# Designing an antibody against an XRE-family regulator

The binder, an antibody Fv, covers a patch of helices and loops, rich in arginine, on a Mesorhizobium sp. RMAD-H1 transcriptional regulator with an XRE-family helix-turn-helix domain.

Target: MLPFASNLRRRAEELGIPNAEVARRVGLSERRYANYVSGKREPDLATLVRIAEVLGTSPNSLLTDQARKEAQSIKALLQDRLRIAASLMDERSLEITVIQAEAIASVENWKSHPD

Starting design: VH: EVQLQQSGPELVQPGASVKISCKTSGYNFLNLTIHWVKQSHGKSLEWIGGIEPGFDYTSYKQSFKDKATLTVDKSSSTAYMELNSLTSEDSAVYYCATSDDDYWGQGTLVTVSA VL: DILLTQSPAILSVSPGERVSFSCRASQSVEDELHWFQQRINGSPRLLIEYTSERASGIPSRFSGSGSGTDFTLTINSVESEDIADYYCQQDYGSPETFGSGTKLEIK

Computed backbone of the complex, before any changes:
């Protein structure tokens, strides 16, 4: 997959971690990891998850177009702000927030079918 | 196509140093990892170490840590290996290769005169 | 270091014969066992990686098998161009190591 290999290279550069060290942290040989970085091969799903963990990111971030990573849309920015706010809430506050968010989301579905 | 072109043969005296070059082409140098391998006459291959030019990161087999120094020149897309304090046991053919072993240099013969 | 023991040291066969090369590791290397060909005056050439996966451009007469500690490279029908030394190599453990090699001769 085209974006995966480039996302691996970019993320390692952002973290300042050599690819050999990423491989070591994941539990892969340098050859096996180099094949992922070059785009020659792709990991299985379990290995993808371990790579994402070592790189401090998610499988989605590695598998999708990173040109949209900065959330250049207002919607993506607001989604990030909501996620951050939720991480600061206790369980009761989070439950209330979820109930409100789900109620709002239900209304948005009605806008698609006003009649 | 990736190509690795090594410098020519070296005839050197004991105690001297030698610096072998490995010029790369056909690929982004900063994305390569270059490994070095020694092959003494009539003997098997021995891994020396590797370098990632994009991170200035090197690793060495323990027995070569005080013998070999790996460097790069990013502007010329060239990797180097310097061997110091040469003895007759350092006489060998030395190869550079990409870490996936798909591409190898032609080898550099180093002969340490008696 | 993980020791790779190759046997025999020399194989002599006629063109068209099937030949097998043995490589035994001193401890499990899982599937991280690779095979190289080196012709006289040539550089090593990757033949098989990960035990059984042929490298790009390698003819189908070359195949690999095994797992753990015991590995085999096979040439189904030897051709004159296959005269070379053959090495196994592992990079499961650090440092990576090579076997002592097997020379293939054609009668």
């Amino acid at each position: 997959m085209l974006p995966f290999a480039s996302n691996l290279r970019r993320r390692a550069e952002e973290l300042g971690i050599p690819n050999a060290e990423v491989a070591r942290r994941v539990g892969l040989s340098e050859r096996r990891y180099a094949n992922y970085v070059s785009g020659k091969r792709e990991p299985d799903l379990a290995t993808l998850v371990r790579i994402a963990e070592v790189l401090g990111t998610s499988p989605n971030s590695l598998l999708t177009d990173q040109a949209r990573k900065e959330a250049q849309s207002i919607k993506a920015l607001l989604q990030d702000r909501l996620r951050i706010a939720a991480s600061l809430m206790d369980e009761r506050s989070l439950e209330i927030t979820v109930i409100q968010a789900e109620a709002i989301a239900s209304v948005e579905n009605w806008k698609s079918h006003p009649d | 196509e990736v190509q690795l072109q090594q410098s020519g043969p070296e005839l050197v005296q004991p105690g001297a140093s030698v610096k072998i070059s490995c010029k790369t082409s056909g690929y982004n140098f900063l994305n390569l990892t270059i490994h070095w391998v020694k092959q003494s006459h009539g003997k098997s291959l021995e891994w020396i170490g590797g370098i990632e030019p994009g991170f200035d990161y090197t690793s060495y087999k323990q027995s070569f840590k005080d013998k070999a120094t790996l460097t790069v020149d990013k502007s010329s897309s060239t990797a180097y290996m310097e061997l110091n304090s040469l003895t007759s046991e350092d006489s060998a053919v030395y190869y550079c290769a990409t870490s996936d072993d798909d591409y190898w240099g032609q080898g550099t013969l180093v002969t340490v005169s008696a | 270091d993980i020791l790779l023991t190759q046997s025999p040291a020399i194989l002599s066969v006629s063109p068209g014969e099937r030949v097998s090369f043995s490589c035994r590791a001193s401890q499990s290397v899982e599937d991280e066992l690779h095979w190289f060909q080196q012709r006289i005056n040539g550089s090593p050439r990757l033949l098989i990686e990960y035990t059984s996966e042929r490298a790009s451009g390698i003819p189908s007469r070359f195949s690999g098998s095994g797992s753990g500690t015991d590995f085999t490279l096979t040439i189904n029908s030897v051709e004159s161009e296959d005269i070379a030394d053959y090495y196994c190599q592992q990079d499961y453990g650090s440092p990576e190591t090579f076997g002592s090699g097997t020379k293939l001769e054609i009668k």

All structures and binding effects here are computed predictions; none has been measured. Binder residues carry the label VH or VL and are numbered sequentially along each chain; unlabelled residues are the target's. Each design is built on and compared with the current lead, initially the starting design.

## Around R31 and R32

What happens with VH N31H, VL Y50R and VL D91R together? VH N31 grazes R9, VL Y50 lies against R31, R32 and R41 and hydrogen-bonds to N35 and the R32 backbone, and VL D91 forms a salt bridge with R31.

Result: Predicted affinity is lower, and no reliable pose emerges. Adding arginines opposite an arginine-rich surface probably causes repulsion.

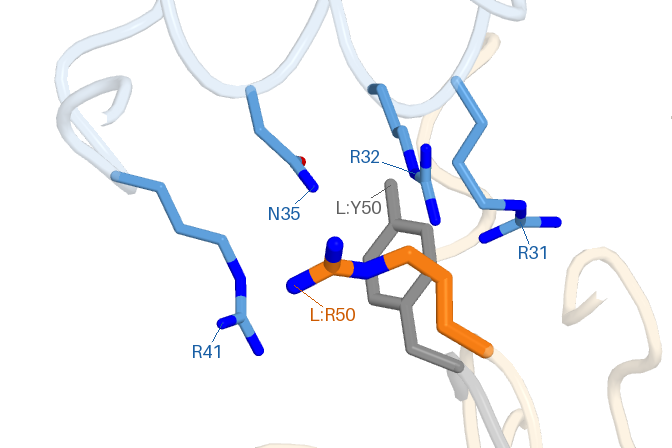
VL Y50R beside R31, R32, N35 and R41, with the old side chain gray, the new one orange and target residues blue. In every panel, a dashed line is a polar contact in that particular model; the discussion ignores those that don't recur across predictions.

How do VH N31R, VH E52Y and VH D101E fare? VH N31 brushes R9, VH E52 touches P18 and hydrogen-bonds to the N19 and A20 backbone, and VH D101 pairs with R31.

Result: The design scores far below the lead, with its pose uncertain. Losing the glutamate's backbone bonds is one possible cause.

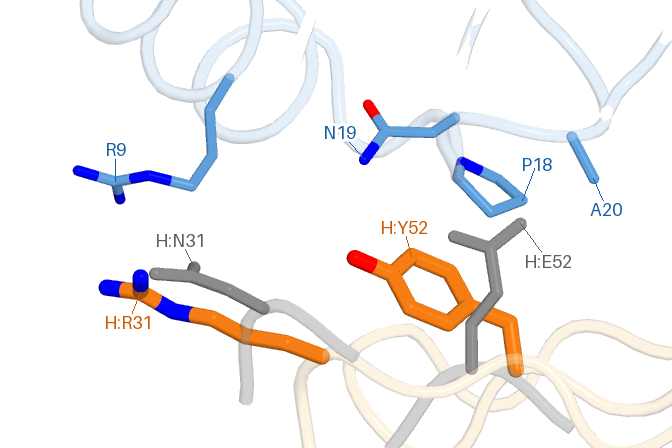
VH E52Y and VH N31R with R9, P18, N19 and A20.

What about VL E32S with VL Y50W? The glutamate bonds to S29 and pairs with R32, while the tyrosine both packs and hydrogen-bonds nearby.

Result: Predicted affinity falls. Serine hydrogen-bonds to R32, tryptophan packs without the tyrosine's hydrogen bonds, and VL E49 loses its salt bridges to R31 and R41. Packing apparently cannot replace these polar contacts.

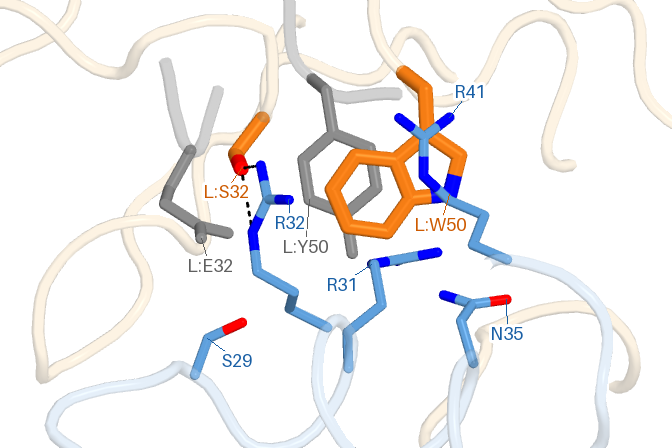
VL Y50W and VL E32S with S29, R31, R32, N35 and R41.

Suppose VH Y57F accompanies VH D101S? The tyrosine rests on P18 and A20, and the aspartate pairs with R31.

Result: The design scores level with the lead. Phenylalanine keeps the packing and serine hydrogen-bonds to R31, so this salt bridge looks dispensable.

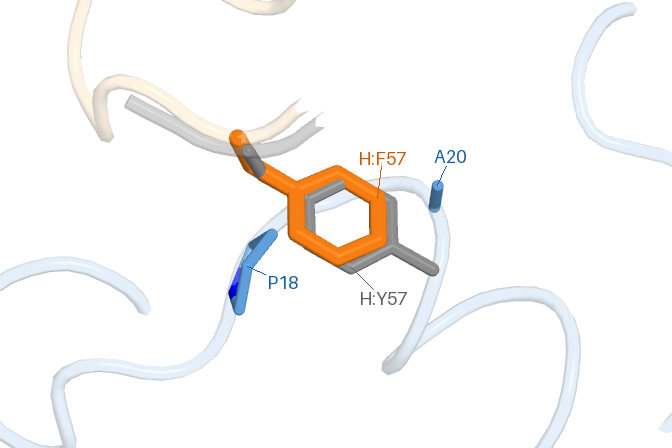
VH Y57F with P18 and A20.

What does VL D91E do, lengthening another acid paired with R31?

Result: Predicted affinity barely moves. Glutamate keeps the salt bridge and adds packing and a backbone hydrogen bond to R31, yet these bring no evident gain.

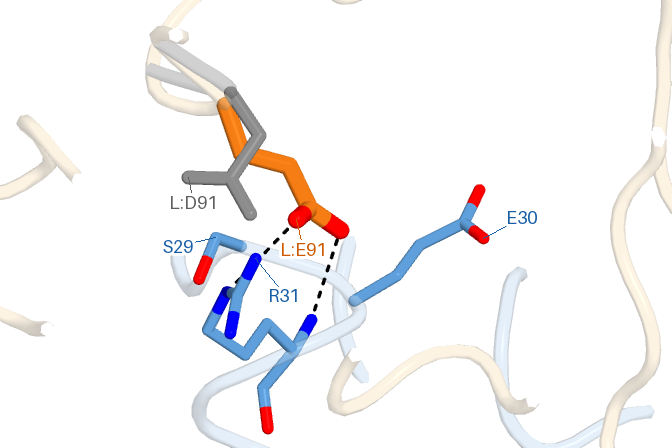
VL D91E with S29, E30 and R31.

## The P18 loop and the basic patch

What follows from VH Y57M with VL E49R? The tyrosine covers P18 and A20, and the framework glutamate forms salt bridges with R31, K40 and R41.

Result: Predicted affinity is far lower, and the complex cannot be modelled with confidence. Reversing the charge amid those basic residues is the likelier cause.

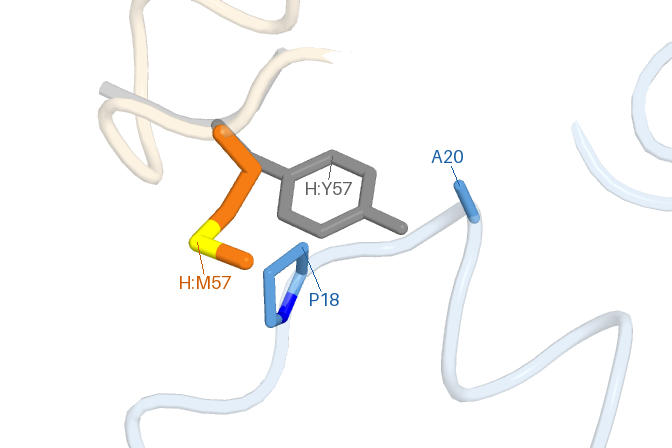
VH Y57M, overlaid on the earlier design's pose, with P18 and A20.

How about VH F55I, VH D101L and VL D91F? The phenylalanine spans A12, E13, G16, I17 and P18, and both aspartates pair with R31.

Result: This design scores far below the lead and has no dependable pose. Swapping both acids for hydrophobic groups may leave R31 poorly compensated, though no replacement is isolated.

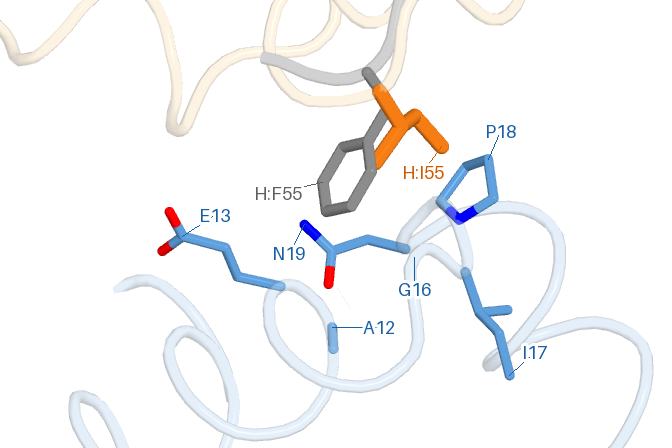
VH F55I, overlaid on the earlier design's pose, with A12, E13 and G16 through N19.

What if VL Q89W replaces a glutamine that hydrogen-bonds to R31?

Result: Predicted affinity is about the same. Tryptophan lies against R31, perhaps offsetting the loss of that bond, the VL H34 hydrogen bond and the VL D91 salt bridge.

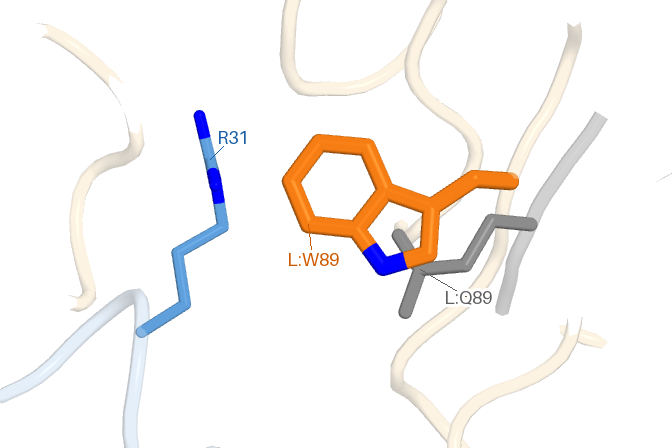
VL Q89W with R31.

How does VH Y57N fare, removing the ring over P18 and A20?

Result: It scores alongside the lead. Asparagine reaches only P18, which suggests that the A20 contact contributes little.

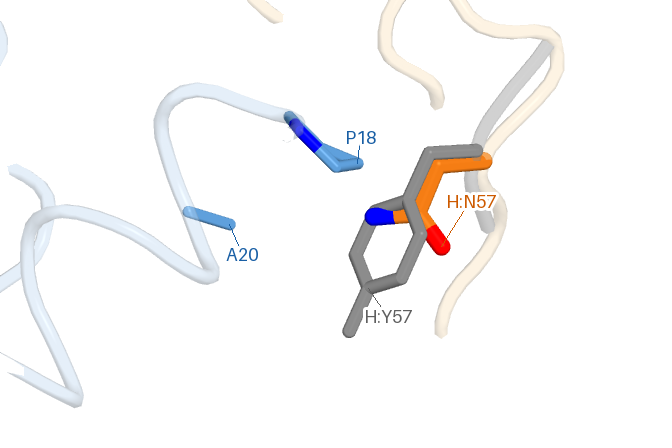
VH Y57N with P18 and A20.

What comes of VH F55M with VL D31S? The ring stretches from A12 to P18, and the aspartate pairs with R32.

Result: Predicted affinity holds steady. Methionine retains G16, I17 and P18, serine hydrogen-bonds to R32, and VL E32 gains packing there. Both positions seem to accept substitutes that preserve some contact.

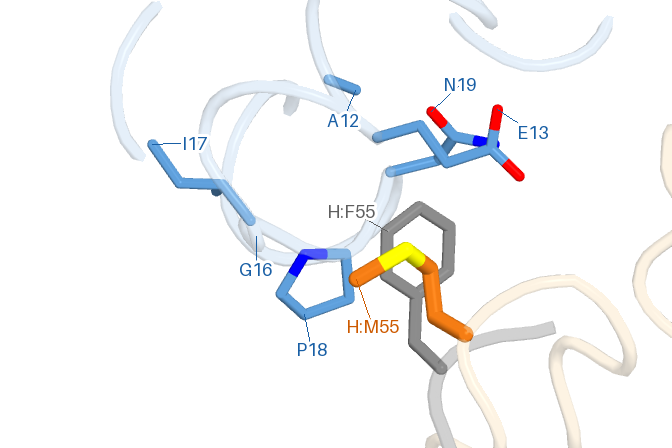
VH F55M with A12, E13 and G16 through N19.

And VH Y57F alone, taking the hydroxyl from the ring on P18 and A20?

Result: The design scores much like the lead. The packing persists, so the hydroxyl appears unnecessary.

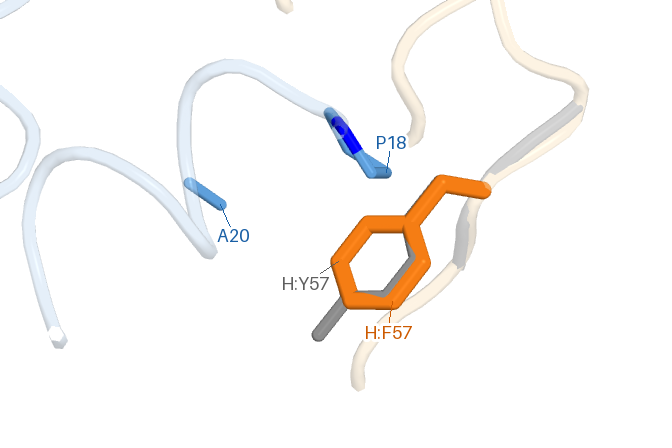
VH Y57F with P18 and A20.

## CDR-H3 and its neighbours

What does VH D100T change, where the aspartate's backbone hydrogen-bonds to R31?

Result: Predicted affinity is higher, and this becomes the current lead. Threonine keeps the backbone bond and packs against A34 and N35, while VH E52 gains a hydrogen bond to N19. The aspartate formed no salt bridge, so a branched, neutral side chain probably uses the space better.

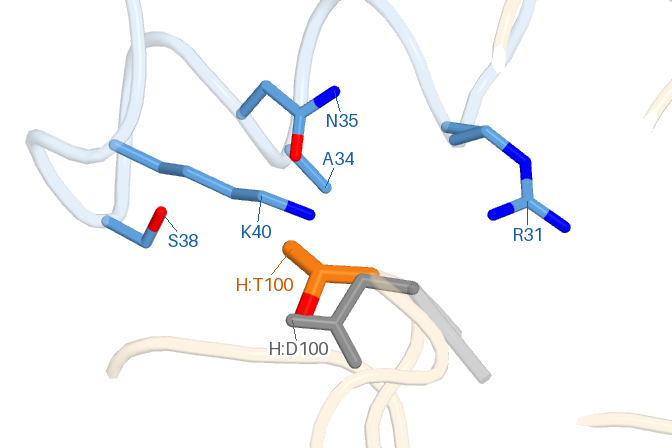
VH D100T with R31, A34, N35, S38 and K40.

What about the same replacement next door, VH D101T, at an aspartate paired with R31?

Result: It scores on a par with the lead. Threonine touches and hydrogen-bonds to R31, while VL H34 and VL Q89 lose their bonds to it. Again, charge seems optional here.

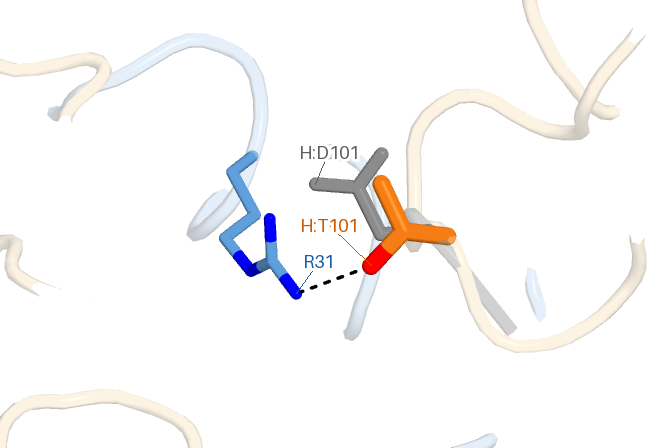
VH D101T with R31.

How does VH D101L fare alongside VL A55E? The aspartate pairs with R31, and the alanine has no lasting target contact.

Result: The design scores above the lead and takes its place. Leucine only skims R31, but the new glutamate forms salt bridges with K40 and R41. These plausibly drive the gain, although neither replacement is tested alone.

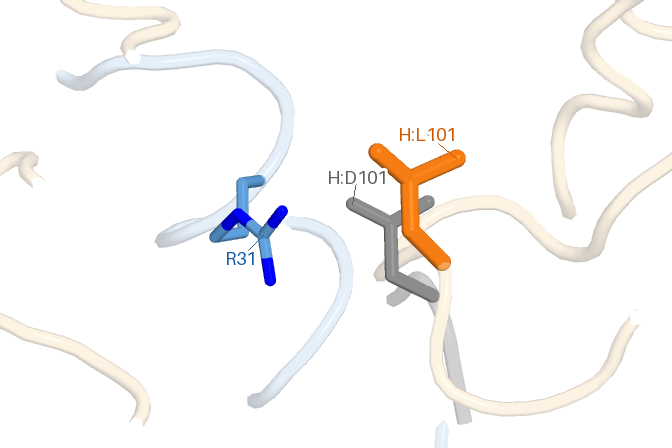
VH D101L with R31.

What happens with VL E49V and VL D91N? The glutamate pairs with R31, K40 and R41 and hydrogen-bonds to N35; the aspartate pairs with R31.

Result: Predicted affinity drops. Valine scarcely reaches R41, while asparagine touches R31 and bonds to S29. VL E96 picks up a salt bridge to R31, apparently too little to replace the lost network.

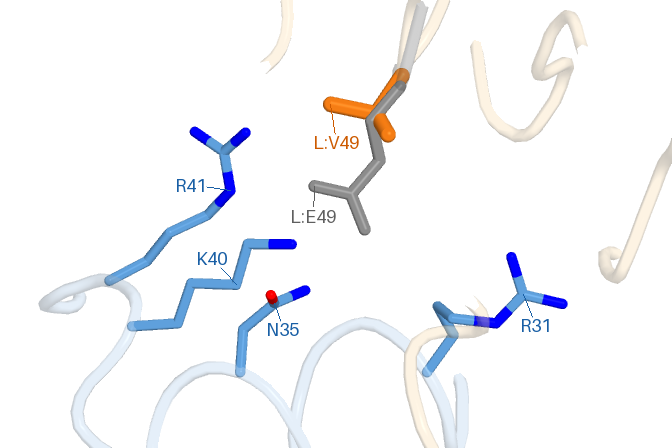
VL E49V with R31, N35, K40 and R41.

## From R9 across to R41

What of VH N31L, VH E52L and VL E32D? The asparagine touches R9 and bonds through its backbone to N19, VH E52 bonds to N19 and A20, and VL E32 engages S29 and R32.

Result: The design scores far below the lead. VH L31 preserves its contacts, but VH L52 only touches P18, the shorter VL D32 hardly reaches R32, and VH Y57 loses its packing. The missing polar contacts are the likely cost.

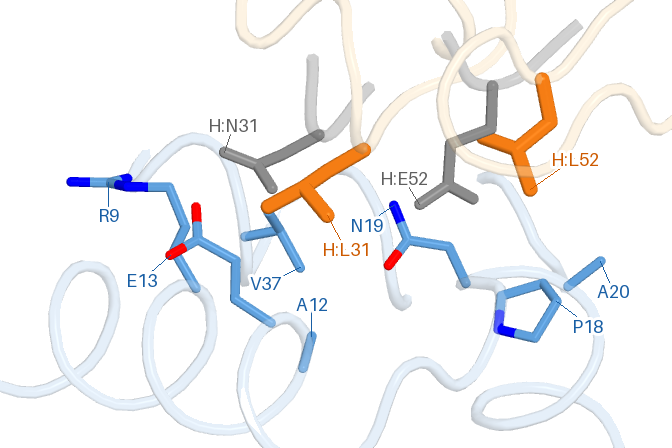
VH N31L and VH E52L with R9, A12, E13, P18, N19, A20 and V37.

How do VH N28D, VH G54K and VL D91T combine? The asparagine rests on R9, the glycine makes no stable contact, and the aspartate pairs with R31.

Result: Predicted affinity rises, making this the current lead. VH D28 forms a salt bridge with R9 and VH K54 with E13, while VL T91 keeps only packing on R31. The new charge pairs may outweigh the lost one, but their shares are unknown.

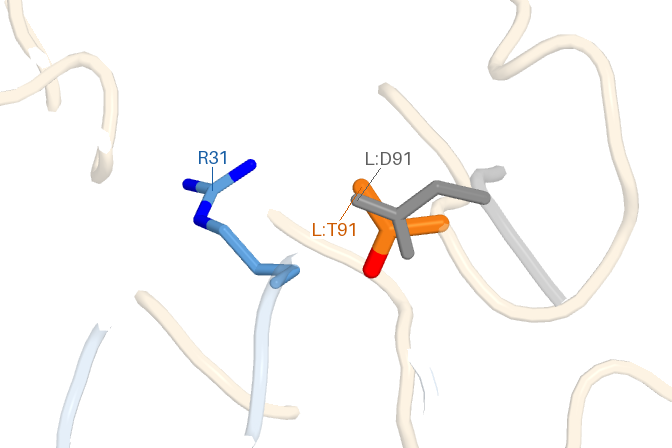
VL D91T with R31.

What about VH N31E, VL E49D and VL E53K? The asparagine contacts R9 and N19, VL E49 engages R31, K40, R41 and N35, and VL E53 lies against R41.

Result: The design scores below the lead. VL D49 keeps the salt bridges but loses N35. VH E31 pairs with R9 as VH D28 lets go, and sits near E13, while VL K53 faces R41. These like-charge encounters probably hurt.

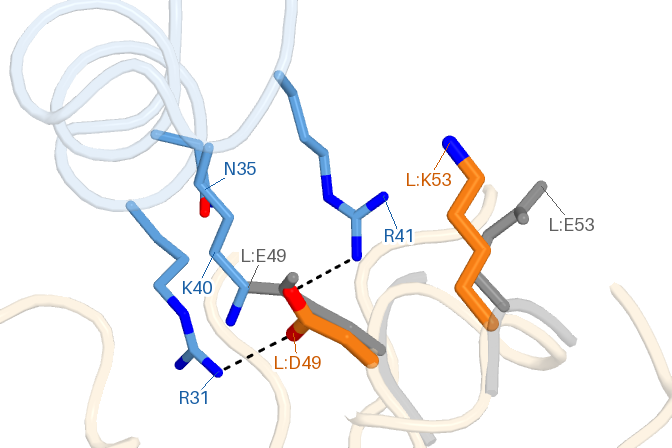
VL E49D and VL E53K with R31, N35, K40 and R41.

## What the target wants

The best design carries VH N28D, VH G54K, VH D100T, VH D101L, VL A55E and VL D91T. Its predicted affinity is far higher than the starting design's, and its interface is modelled confidently.

Best design: VH: EVQLQQSGPELVQPGASVKISCKTSGYDFLNLTIHWVKQSHGKSLEWIGGIEPKFDYTSYKQSFKDKATLTVDKSSSTAYMELNSLTSEDSAVYYCATSTLDYWGQGTLVTVSA VL: DILLTQSPAILSVSPGERVSFSCRASQSVEDELHWFQQRINGSPRLLIEYTSERESGIPSRFSGSGSGTDFTLTINSVESEDIADYYCQQTYGSPETFGSGTKLEIK

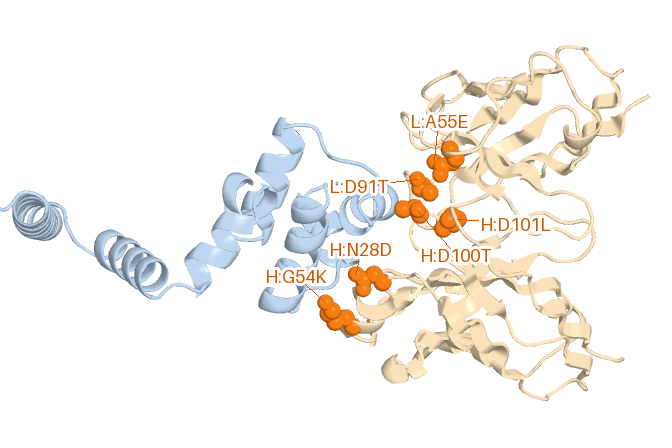
The whole complex, with the target pale blue, the binder pale orange and side chains that differ from the start as orange spheres.

The predictions favor acids facing the basic patch: VL E49 for R31, K40 and R41, VL E55 for K40 and R41, VH D102 for K40, and VL E32 for R32. VL Y50 adds packing and hydrogen bonds. Across the site, they favor VH E52 against the N19 and A20 backbone, with VH D28 and VH K54 complementing R9 and E13.

The only gain traced to a single replacement comes from VH T100, a small branched residue against A34 and N35. VH 55 accepts phenylalanine or methionine over the P18 loop, VH 57 is permissive, and neither VH 101 nor VL 91 needs to be acidic.

The modelled losses all involve combined replacements, but they argue against positive charges facing the arginines, hydrophobic substitutes for VH E52 or VL E49, and a shorter side chain at VL 32.